Target, a cupin domain-containing protein from a Trueperaceae bacterium: MSLTRYDLAAAFAPSESGASRKLLISAPGLKVLYLSLMPGQGMPVHNHPGCTVTIQGMVGEATVWLEGEAHRLTSQELVTFSGELSVSPRNLSDAPAGVLISLVEAPMSTP
Starting binder, a nanobody (residues are numbered sequentially along the chain, not by an antibody scheme): DVQLQASGGGSVQAGGSLRLSCVASQNISSFLGMGWYRQVPGSQRERVALIDDSTTEYAGSVEGRFTISRDNAKNSIYLQMNNLKPEDSAVYYCRAYLGGSYWGQGTQVTVSS

Structure prediction before any mutation:
């Protein structure tokens, strides 16, 4: 039995030089990363085919652009959506923001 | 480096209207978002309105009275301010988000009772 512990407060690391992505977990069917953004930073529009995506607000206020619509996300809020949708997490606020992102591969349908 | 030029401030009586303009030095279609902020002396700047692709958002104190809009052909955003109140008096700043965030110089709005 093994348990790996992650300090999410320590994962929050906004940088003036660009968006900060820390891959915390990379396992079969699961990736978890911490994204830290200064105001004006964000990820390019992208998607995650074959996955269910969760984004949890950790620090400050993030904006989750999803298929042309903006969704504000603060701490203790969680959103989930199909990885087929186009997404861009952004910081359109006054302060650094941190979000925790999980990418979970969809279960295969058994024939 | 983004340069923003805000204009359109002035003095009006309560109940009046003003329209602010903000012109960017480059194509705003590439921006993550733009917005209007305001500041009363001694306070922090507060976000009044935000616009990105198809989404607009307003502070509760101005919702229904203010409208933010964008004209990509003119590299501009606007703030239409209707039914102005004395508490709307402030310096108004436009802001753009592109890799970092950028501010225009302020334009004064003064609403007298």
């Amino acid at each position: 039995m093994s348990l790996t512990r992650y300090d999410l407060a320590a994962a929050f690391a906004p940088s003036e030089s660009g968006a900060s992505r820390k891959l915390l977990i990379s396992a079969p069917g699961l990736k978890v990363l911490y994204l830290s953004l200064m105001p004006g930073q964000g990820m390019p529009v992208h998607n995650h085919p074959g996955c269910t995506v969760t984004i949890q607000g950790m620090v400050g206020e993030a904006t989750v652009w999803l298929e042309g619509e903006a969704h504000r996300l603060t701490s203790q809020e969680l959103v989930t959506f199909s990885g087929e949708l186009s997404v861009s997490p952004r910081n359109l606020s006054d302060a650094p923001a941190g979000v925790l992102i999980s990418l979970v591969e969809a279960p295969m349908s058994t024939p | 480096d983004v340069q923003l030029q805000a204009s359109g401030g002035g003095s009006v009586q309560a109940g009046g209207s003003l329209r602010l303009s903000c012109v960017a030095s480059q194509n705003i279609s590439s921006f993550l978002g733009m917005g209007w902020y305001r500041q009363v002396p001694g306070s922090q700047r507060e976000r009044v309105a935000l616009i990105d692709d198809s989404t607009t958002e307003y502070a509760g104190s101005v919702e229904g009275r203010f409208t933010i809009s964008r004209d990509n052909a003119k590299n501009s955003i606007y703030l239409q301010m209707n039914n102005l109140k004395p508490e709307d008096s402030a310096v108004y700043y436009c802001r753009a988000y592109l890799g970092g965030s950028y501010w225009g110089q302020g334009t004064q709005v003064t609403v007298s009772s």

Every structure described here, and every rise, fall or absence of change, is a computational estimate and not a laboratory measurement.

## Step 1: G99Y

The first substitution, G99Y, replaced a glycine in the binder's CDR3 with tyrosine. Predicted affinity fell sharply against the starting design, which served as the first running best and stayed in place. Gly99 had formed a hydrogen bond, backbone to backbone, with the target's Gly40. With Tyr99, the modelling could not settle on a reliable placement for the complex, so no replacement contact can be described. A likely reason is size: glycine has no side chain, and tyrosine brings a large one to a spot where the two backbones meet closely.

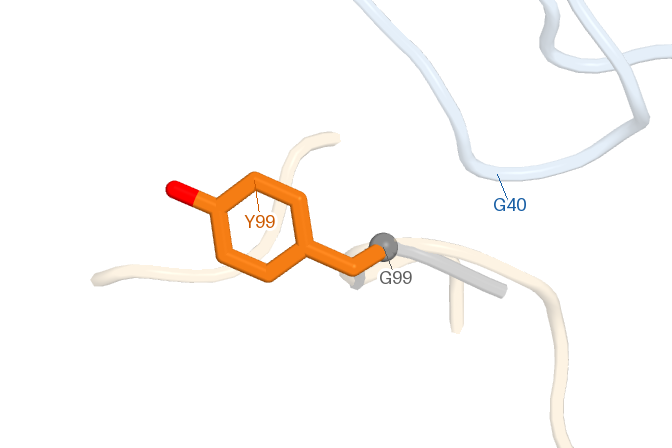
G99Y laid onto the earlier design's pose, with the old side chain in gray, the new one in orange and the target's Gly40 in blue. Only one of the repeated predictions is pictured each time, with dashes for its possible hydrogen bonds; the discussion ignores those that don't recur across predictions.

## Step 2: L50W and G99A

Two substitutions were made together: L50W in CDR2 and G99A in CDR3. Computed binding went down by a large margin, and the running best was still the starting design. Leu50 had packed against the target's Leu92, while Gly99 had made its backbone hydrogen bond to the target's Gly40. Neither new residue could be placed with confidence. Tryptophan is much bulkier than leucine, and even alanine adds a side chain where glycine had none, so either change might have disturbed the fit. The pair does not show which one mattered more.

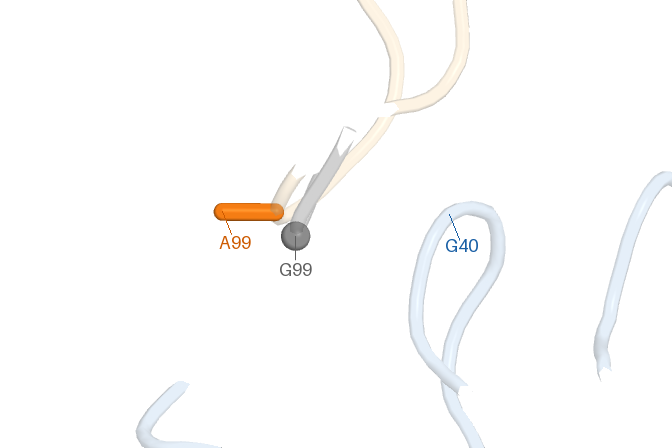
G99A laid onto the earlier design's pose, beside the target's Gly40.

## Step 3: D52V

Here a single CDR2 residue changed, from aspartate to valine. Predicted affinity rose by a large margin, and D52V was carried forward into a new running best. Asp52 had sat at the edge of the interface, making only slight contact with the target's Ala70 and Leu92. Val52 packed firmly against Ala70. The probable reason is polarity: a nonpolar valine suits the small, nonpolar alanine better than a charged aspartate does. The gain came despite a loss nearby, since the binder's Ser54 no longer hydrogen-bonded to the backbone of the target's Gly68.

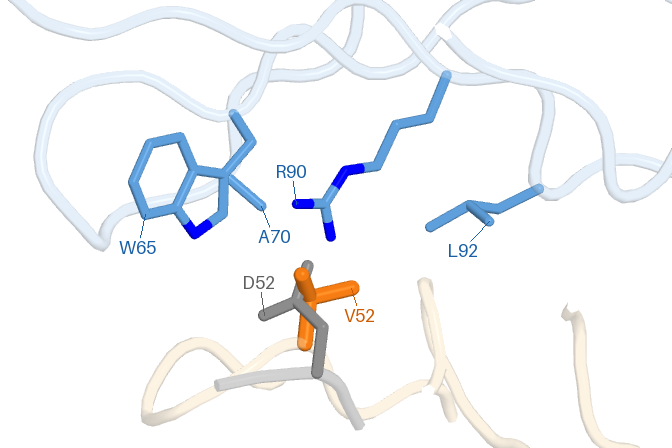
D52V, shown with the target's Trp65, Ala70, Arg90 and Leu92.

## Step 4: L32F and Y97F

This step paired L32F in CDR1 with Y97F in CDR3. Computed binding went up again, plainly though less dramatically, and both substitutions joined D52V in the running best. Leu32 had packed on the target's Gln41 and Arg90, and its backbone had hydrogen-bonded to Arg90. Phe32 kept all of that and also reached Gly42. At position 97, the ring still packed on the target's Gly40 and Leu92, but without its hydroxyl it lost the hydrogen bond to Leu92's backbone. The binder's Tyr37 also lost its hydrogen bond to the target's Asp94. The wider nonpolar surface of Phe32 may have outweighed these losses, but the two substitutions were not tested apart.

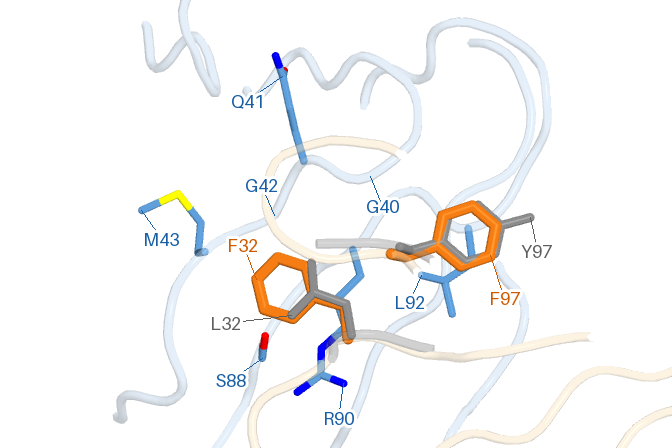
L32F and Y97F, with the target's Gly40, Gln41, Gly42, Met43, Ser88, Arg90 and Leu92.

## Step 5: F32T and F97S

Both phenylalanines were now exchanged for small, polar residues, by F32T in CDR1 and F97S in CDR3. Predicted affinity dropped steeply, and the running best kept its phenylalanines. Phe32 had covered the target's Gln41, Gly42 and Arg90, and Phe97 had packed on Gly40 and Leu92. With threonine and serine, the complex had no dependable modelled arrangement. Losing so much nonpolar surface in one step is a reasonable explanation, although the share owed to each position remains unknown.

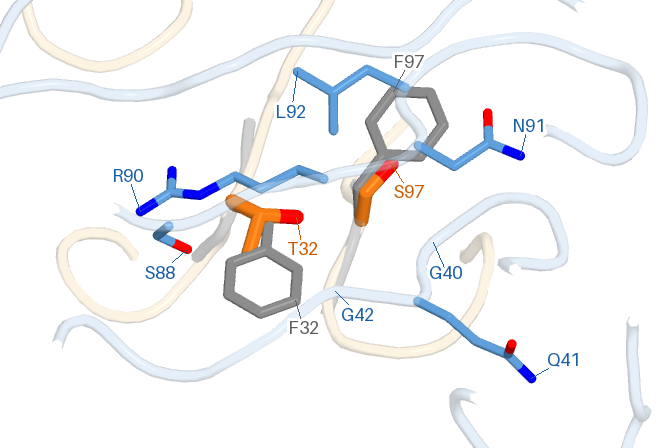
F32T and F97S laid onto the earlier design's pose, near the target's Gly40, Gln41, Gly42, Ser88, Arg90, Asn91 and Leu92.

## Step 6: F97I and S101N

Two CDR3 residues changed together, through F97I and S101N. Computed binding fell heavily, so neither was kept. Phe97 had packed on the target's Gly40 and Leu92, whereas Ser101 had made only marginal contact with the target's Pro39. Neither replacement could be positioned reliably. Isoleucine is nonpolar, as phenylalanine is, so a loss of nonpolar character cannot by itself account for the fall. Ile97 does lack an aromatic ring, but Asn101 arrived at the same time, and the cause stays open.

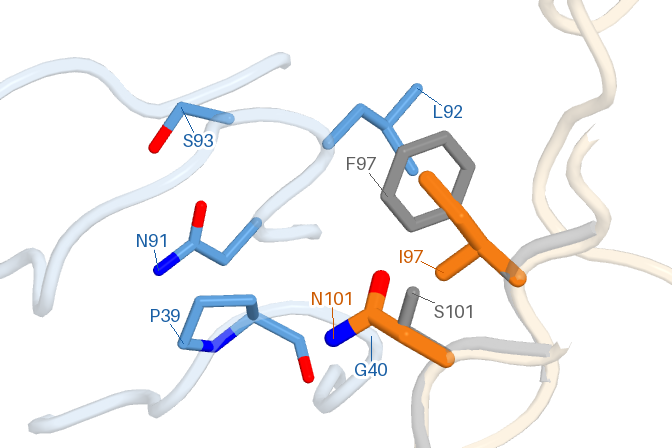
F97I and S101N laid onto the earlier design's pose, with the target's Pro39, Gly40, Asn91, Leu92 and Ser93.

## Step 7: E57Y and R95K

E57Y in CDR2 was combined with R95K in CDR3. Predicted affinity fell, though not as severely as in the step before, and the running best was unchanged. Glu57 had formed a salt bridge with the target's Arg72. Tyr57 instead packed on Arg72 and hydrogen-bonded to the backbone of Ala70. At position 95, lysine preserved the salt bridge that arginine had made with the target's Asp94. The lost charge pairing at Arg72 is therefore the more visible change and may explain the decline, but the pair leaves room for an effect from Lys95.

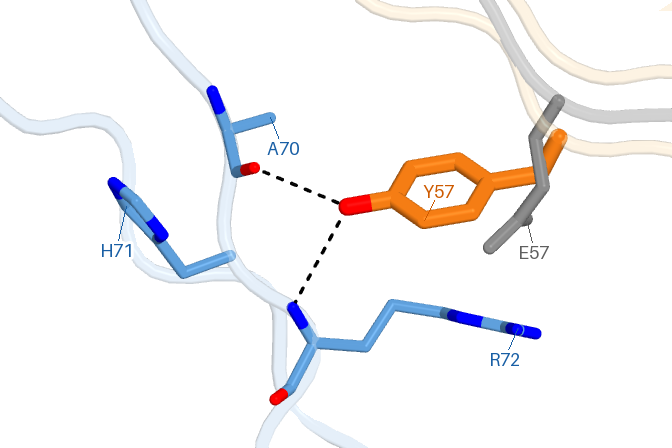
E57Y, with the target's Ala70, His71 and Arg72.

## Step 8: F32L and L98F

F32L restored the starting residue in CDR1, while L98F placed a phenylalanine in CDR3. Computed binding held about level, and the running best was retained. Leu32 still packed on the target's Gln41 and Arg90 and kept the backbone hydrogen bond to Arg90, giving up only the contact with Gly42. Position 98 brushed the target's Gly40 lightly both before and after. The near-neutral result fits with leucine being another sizeable nonpolar residue, although a small loss at one position could have been hidden by a small gain at the other.

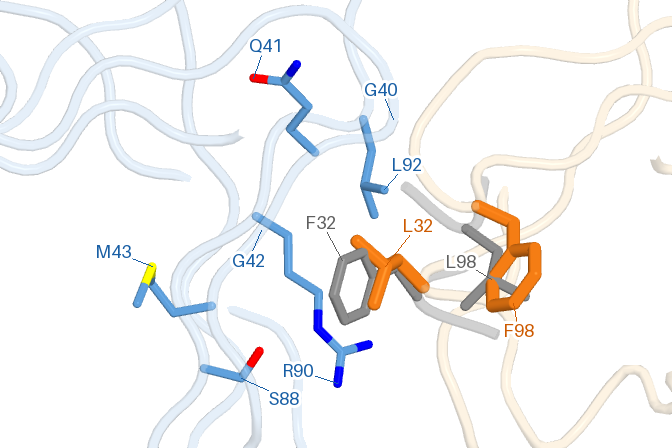
F32L and L98F, with the target's Gly40, Gln41, Gly42, Met43, Ser88, Arg90 and Leu92.

## Step 9: F31W and F32V

Neighbouring CDR1 residues changed together, by F31W and F32V. Predicted affinity fell sharply, and the running best stood. Phe31 had only grazed the target's Arg90, and Trp31 held no lasting contact with the target. Val32 kept its backbone hydrogen bond to Arg90 and its packing there, but lost Gln41 and Gly42 while gaining Leu92. The binder's Val52 also came to pack on Leu92. Valine's smaller side chain may cover the target less well, yet these modest shifts do not readily explain so large a drop.

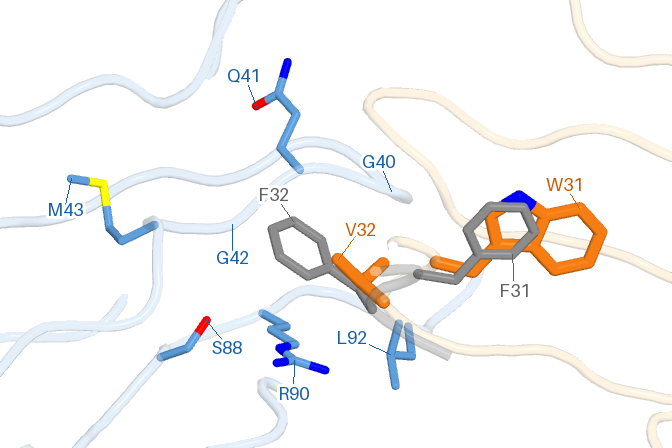
F31W and F32V, with the target's Gly40, Gln41, Gly42, Met43, Ser88, Arg90 and Leu92.

## Step 10: F31Y and F32W

The same CDR1 pair was changed again, this time by F31Y and F32W. Computed binding went down, less severely than with the previous pair, and neither substitution was adopted. Tyr31 lost the faint touch that Phe31 had made on the target's Arg90. Trp32 kept Phe32's packing on Gln41, Gly42 and Arg90, along with the backbone hydrogen bond to Arg90, and spread further onto Gly40 and Met43. By contacts alone position 32 looked richer, so they do not explain the decline.

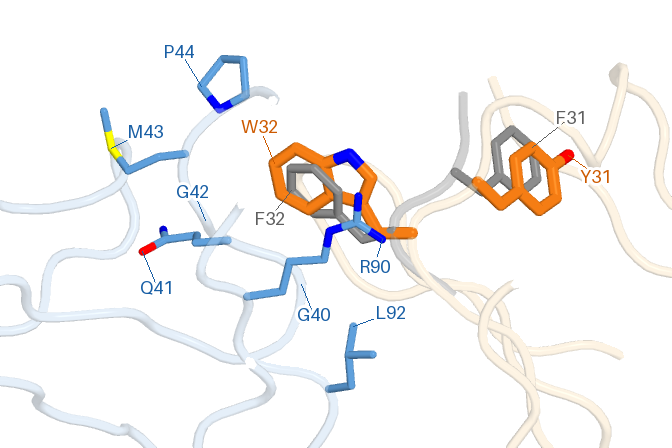
F31Y and F32W, with the target's Gly40, Gln41, Gly42, Met43, Pro44, Arg90 and Leu92.

## Step 11: T55I

In CDR2, threonine gave way to isoleucine. Predicted affinity fell, and Thr55 stayed in the running best. Thr55 had both packed on the target's Ala70 and used its side chain to hydrogen-bond to that residue's backbone. Ile55 kept the packing but lost the hydrogen bond. Because this was the only substitution, the comparison is clean: the likely cost was the missing hydroxyl, which isoleucine's purely nonpolar side chain could not replace.

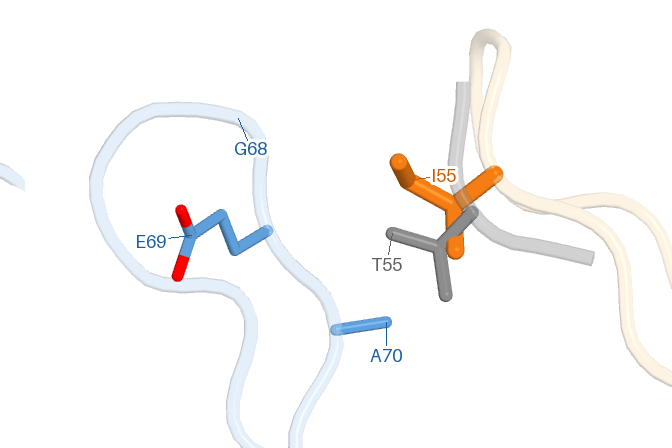
T55I, with the target's Gly68, Glu69 and Ala70.

## Step 12: F32R

F32R put a positively charged residue in CDR1. Computed binding dropped steeply, leaving the running best as it was. Phe32 had packed on the target's Gln41, Gly42 and Arg90, with its backbone hydrogen-bonded to Arg90. Arg32 left the complex without a trustworthy modelled placement. Charge offers a simple explanation, since a second arginine brought close to the target's Arg90 would be expected to meet repulsion.

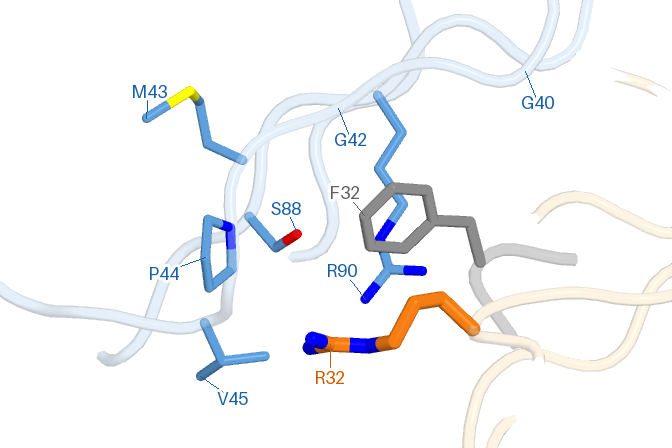
F32R, with the target's Gly40, Gly42, Met43, Pro44, Val45, Ser88 and Arg90.

## Step 13: L50F and F97Y

L50F in CDR2 was joined by F97Y, which returned CDR3 to its starting tyrosine. Predicted affinity fell by a large margin, and both changes were dropped. Phe50 touched the target's Leu92 as lightly as Leu50 had. Tyr97 kept the packing on Gly40 and Leu92 and regained the hydrogen bond to Leu92's backbone, while the binder's Tyr37 recovered its hydrogen bond to the target's Asp94. The listed contacts thus improved while the prediction worsened, and they offer no explanation. Nor can the fall be assigned to either residue.

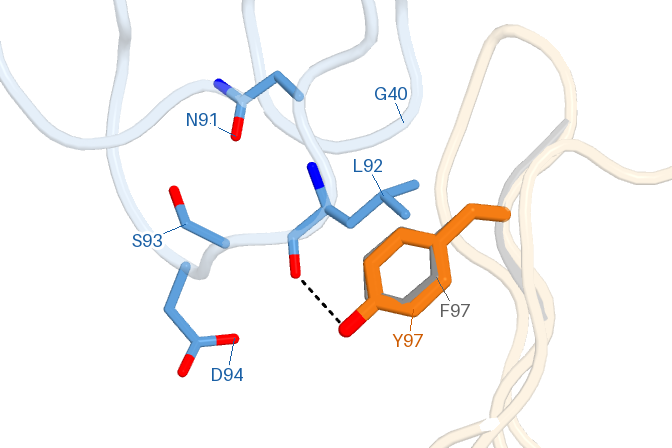
F97Y, with the target's Gly40, Asn91, Leu92, Ser93 and Asp94.

## Step 14: S54T and T55S

Two adjacent CDR2 residues changed, through S54T and T55S. Computed binding was essentially unchanged, and the running best was kept. Position 54 lay lightly against the target's Gly68 with either residue. Ser55 reproduced what Thr55 had done, packing on the target's Ala70 and hydrogen-bonding to its backbone. Serine and threonine both carry a hydroxyl, which probably accounts for the even result.

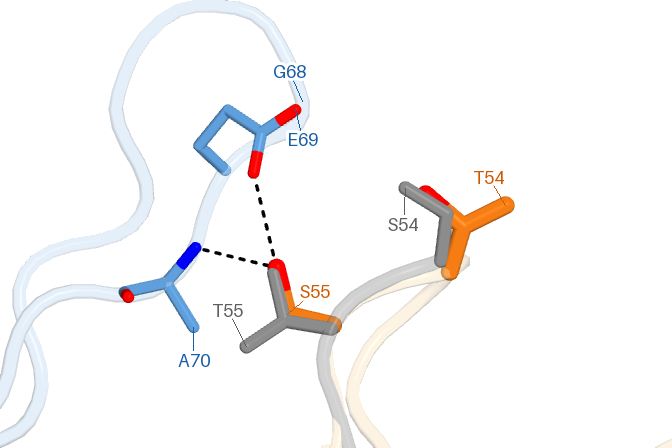
S54T and T55S, with the target's Gly68, Glu69 and Ala70.

## Step 15: D53L

A single CDR2 substitution, D53L, exchanged a charged side chain for a nonpolar one. Predicted affinity fell sharply, and Asp53 remained. Asp53 had hydrogen-bonded to the target's Trp65. Leu53 packed against that tryptophan instead, but its side chain cannot form hydrogen bonds. The contrast suggests that the polar interaction was worth more here than added nonpolar contact.

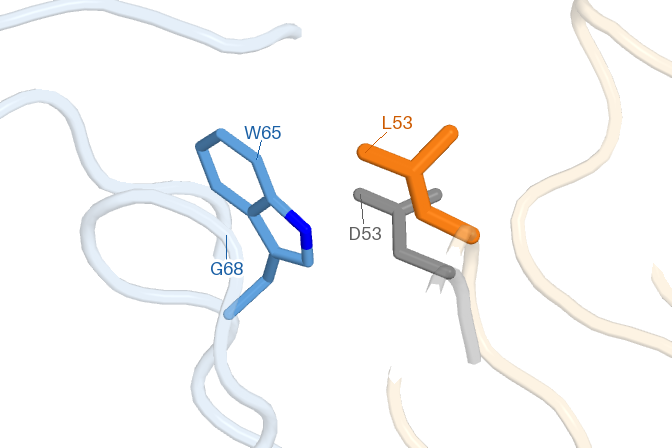
D53L, with the target's Trp65 and Gly68.

## Step 16: F32Y

F32Y added only a hydroxyl to the CDR1 ring. Computed binding barely moved, and Phe32 was retained. Tyr32 packed on the same target residues, Gln41, Gly42 and Arg90, and preserved the backbone hydrogen bond to Arg90. The hydroxyl brought no new contact, which fits the flat outcome.

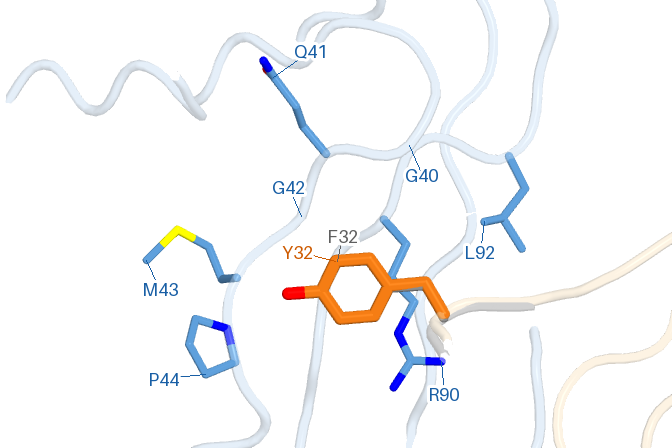
F32Y, with the target's Gly40, Gln41, Gly42, Met43, Pro44, Arg90 and Leu92.

## Step 17: D53E and F97P

D53E in CDR2 was paired with F97P in CDR3. Predicted affinity fell heavily, and the running best stood once more. Asp53 had hydrogen-bonded to the target's Trp65, and Phe97 had packed on Gly40 and Leu92. Neither new residue had a reliable modelled position. Glutamate keeps the charge but is longer, while proline lacks the aromatic ring; either could have upset the fit, and the pair does not separate them.

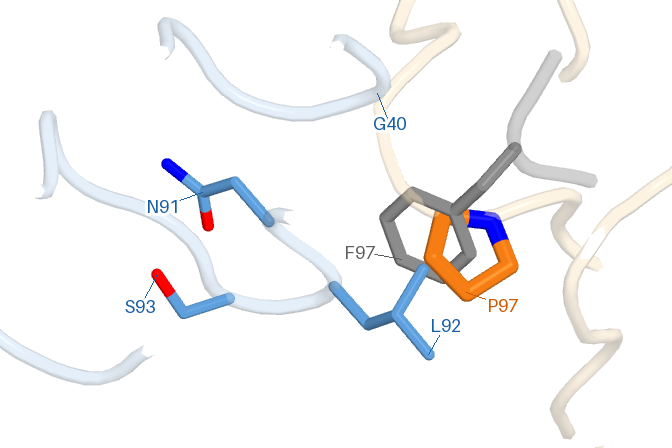
F97P laid onto the earlier design's pose, with the target's Gly40, Asn91, Leu92 and Ser93.

## The resulting design

The best design overall was the one reached in Step 4, carrying D52V, L32F and Y97F. Its predicted affinity was far above that of the starting nanobody, and its modelled interface was confident.

Final binder: DVQLQASGGGSVQAGGSLRLSCVASQNISSFFGMGWYRQVPGSQRERVALIVDSTTEYAGSVEGRFTISRDNAKNSIYLQMNNLKPEDSAVYYCRAFLGGSYWGQGTQVTVSS

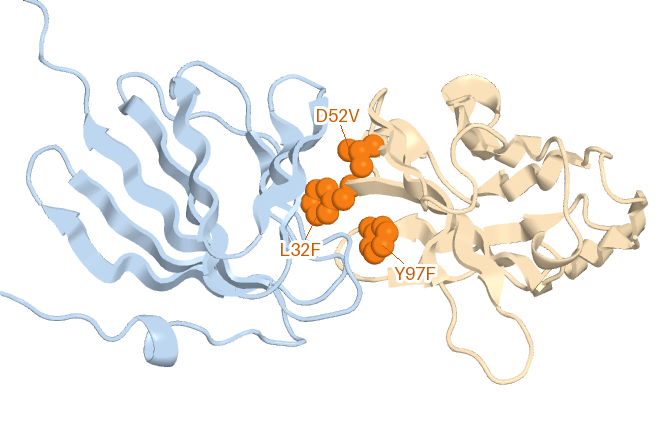
The whole final complex, with the target in pale blue, the binder in pale orange and the side chains that differ from the start as orange spheres.

## What this target asks of a binder

The predictions favor a nonpolar residue at binder position 52, beside the target's Ala70; valine was the only replacement tried there, but it was tested alone. Next to it, position 53 favors aspartate, which hydrogen-bonds to the target's Trp65. Leucine alone was costly, and glutamate appeared only in a failing pair. Position 55 wants a small side chain with a hydroxyl to reach Ala70's backbone: threonine and serine both served, while isoleucine did not.

Position 32 favors a sizeable, uncharged side chain against the target's Gln41 and Arg90. Phenylalanine and tyrosine were predicted to be nearly equal, and leucine held level alongside another change. Arginine is best avoided there. Threonine, valine and tryptophan also look unpromising, though each was tested with a partner.

At position 97, phenylalanine belongs to the best design, packing on the target's Gly40 and Leu92. Every later departure from it coincided with a large predicted loss, but always in company, so its own contribution is uncertain. Glycine at 99 is the safer choice beside the target's Gly40, since tyrosine alone was strongly unfavorable and alanine failed as part of a pair.

Charge also matters around the edge. Glu57 pairs with the target's Arg72, and Arg95 with Asp94; keeping both is the cautious course, although their only test changed them together. Leu50 is likewise better kept than exchanged for a larger aromatic residue, a lesson that rests on paired changes alone.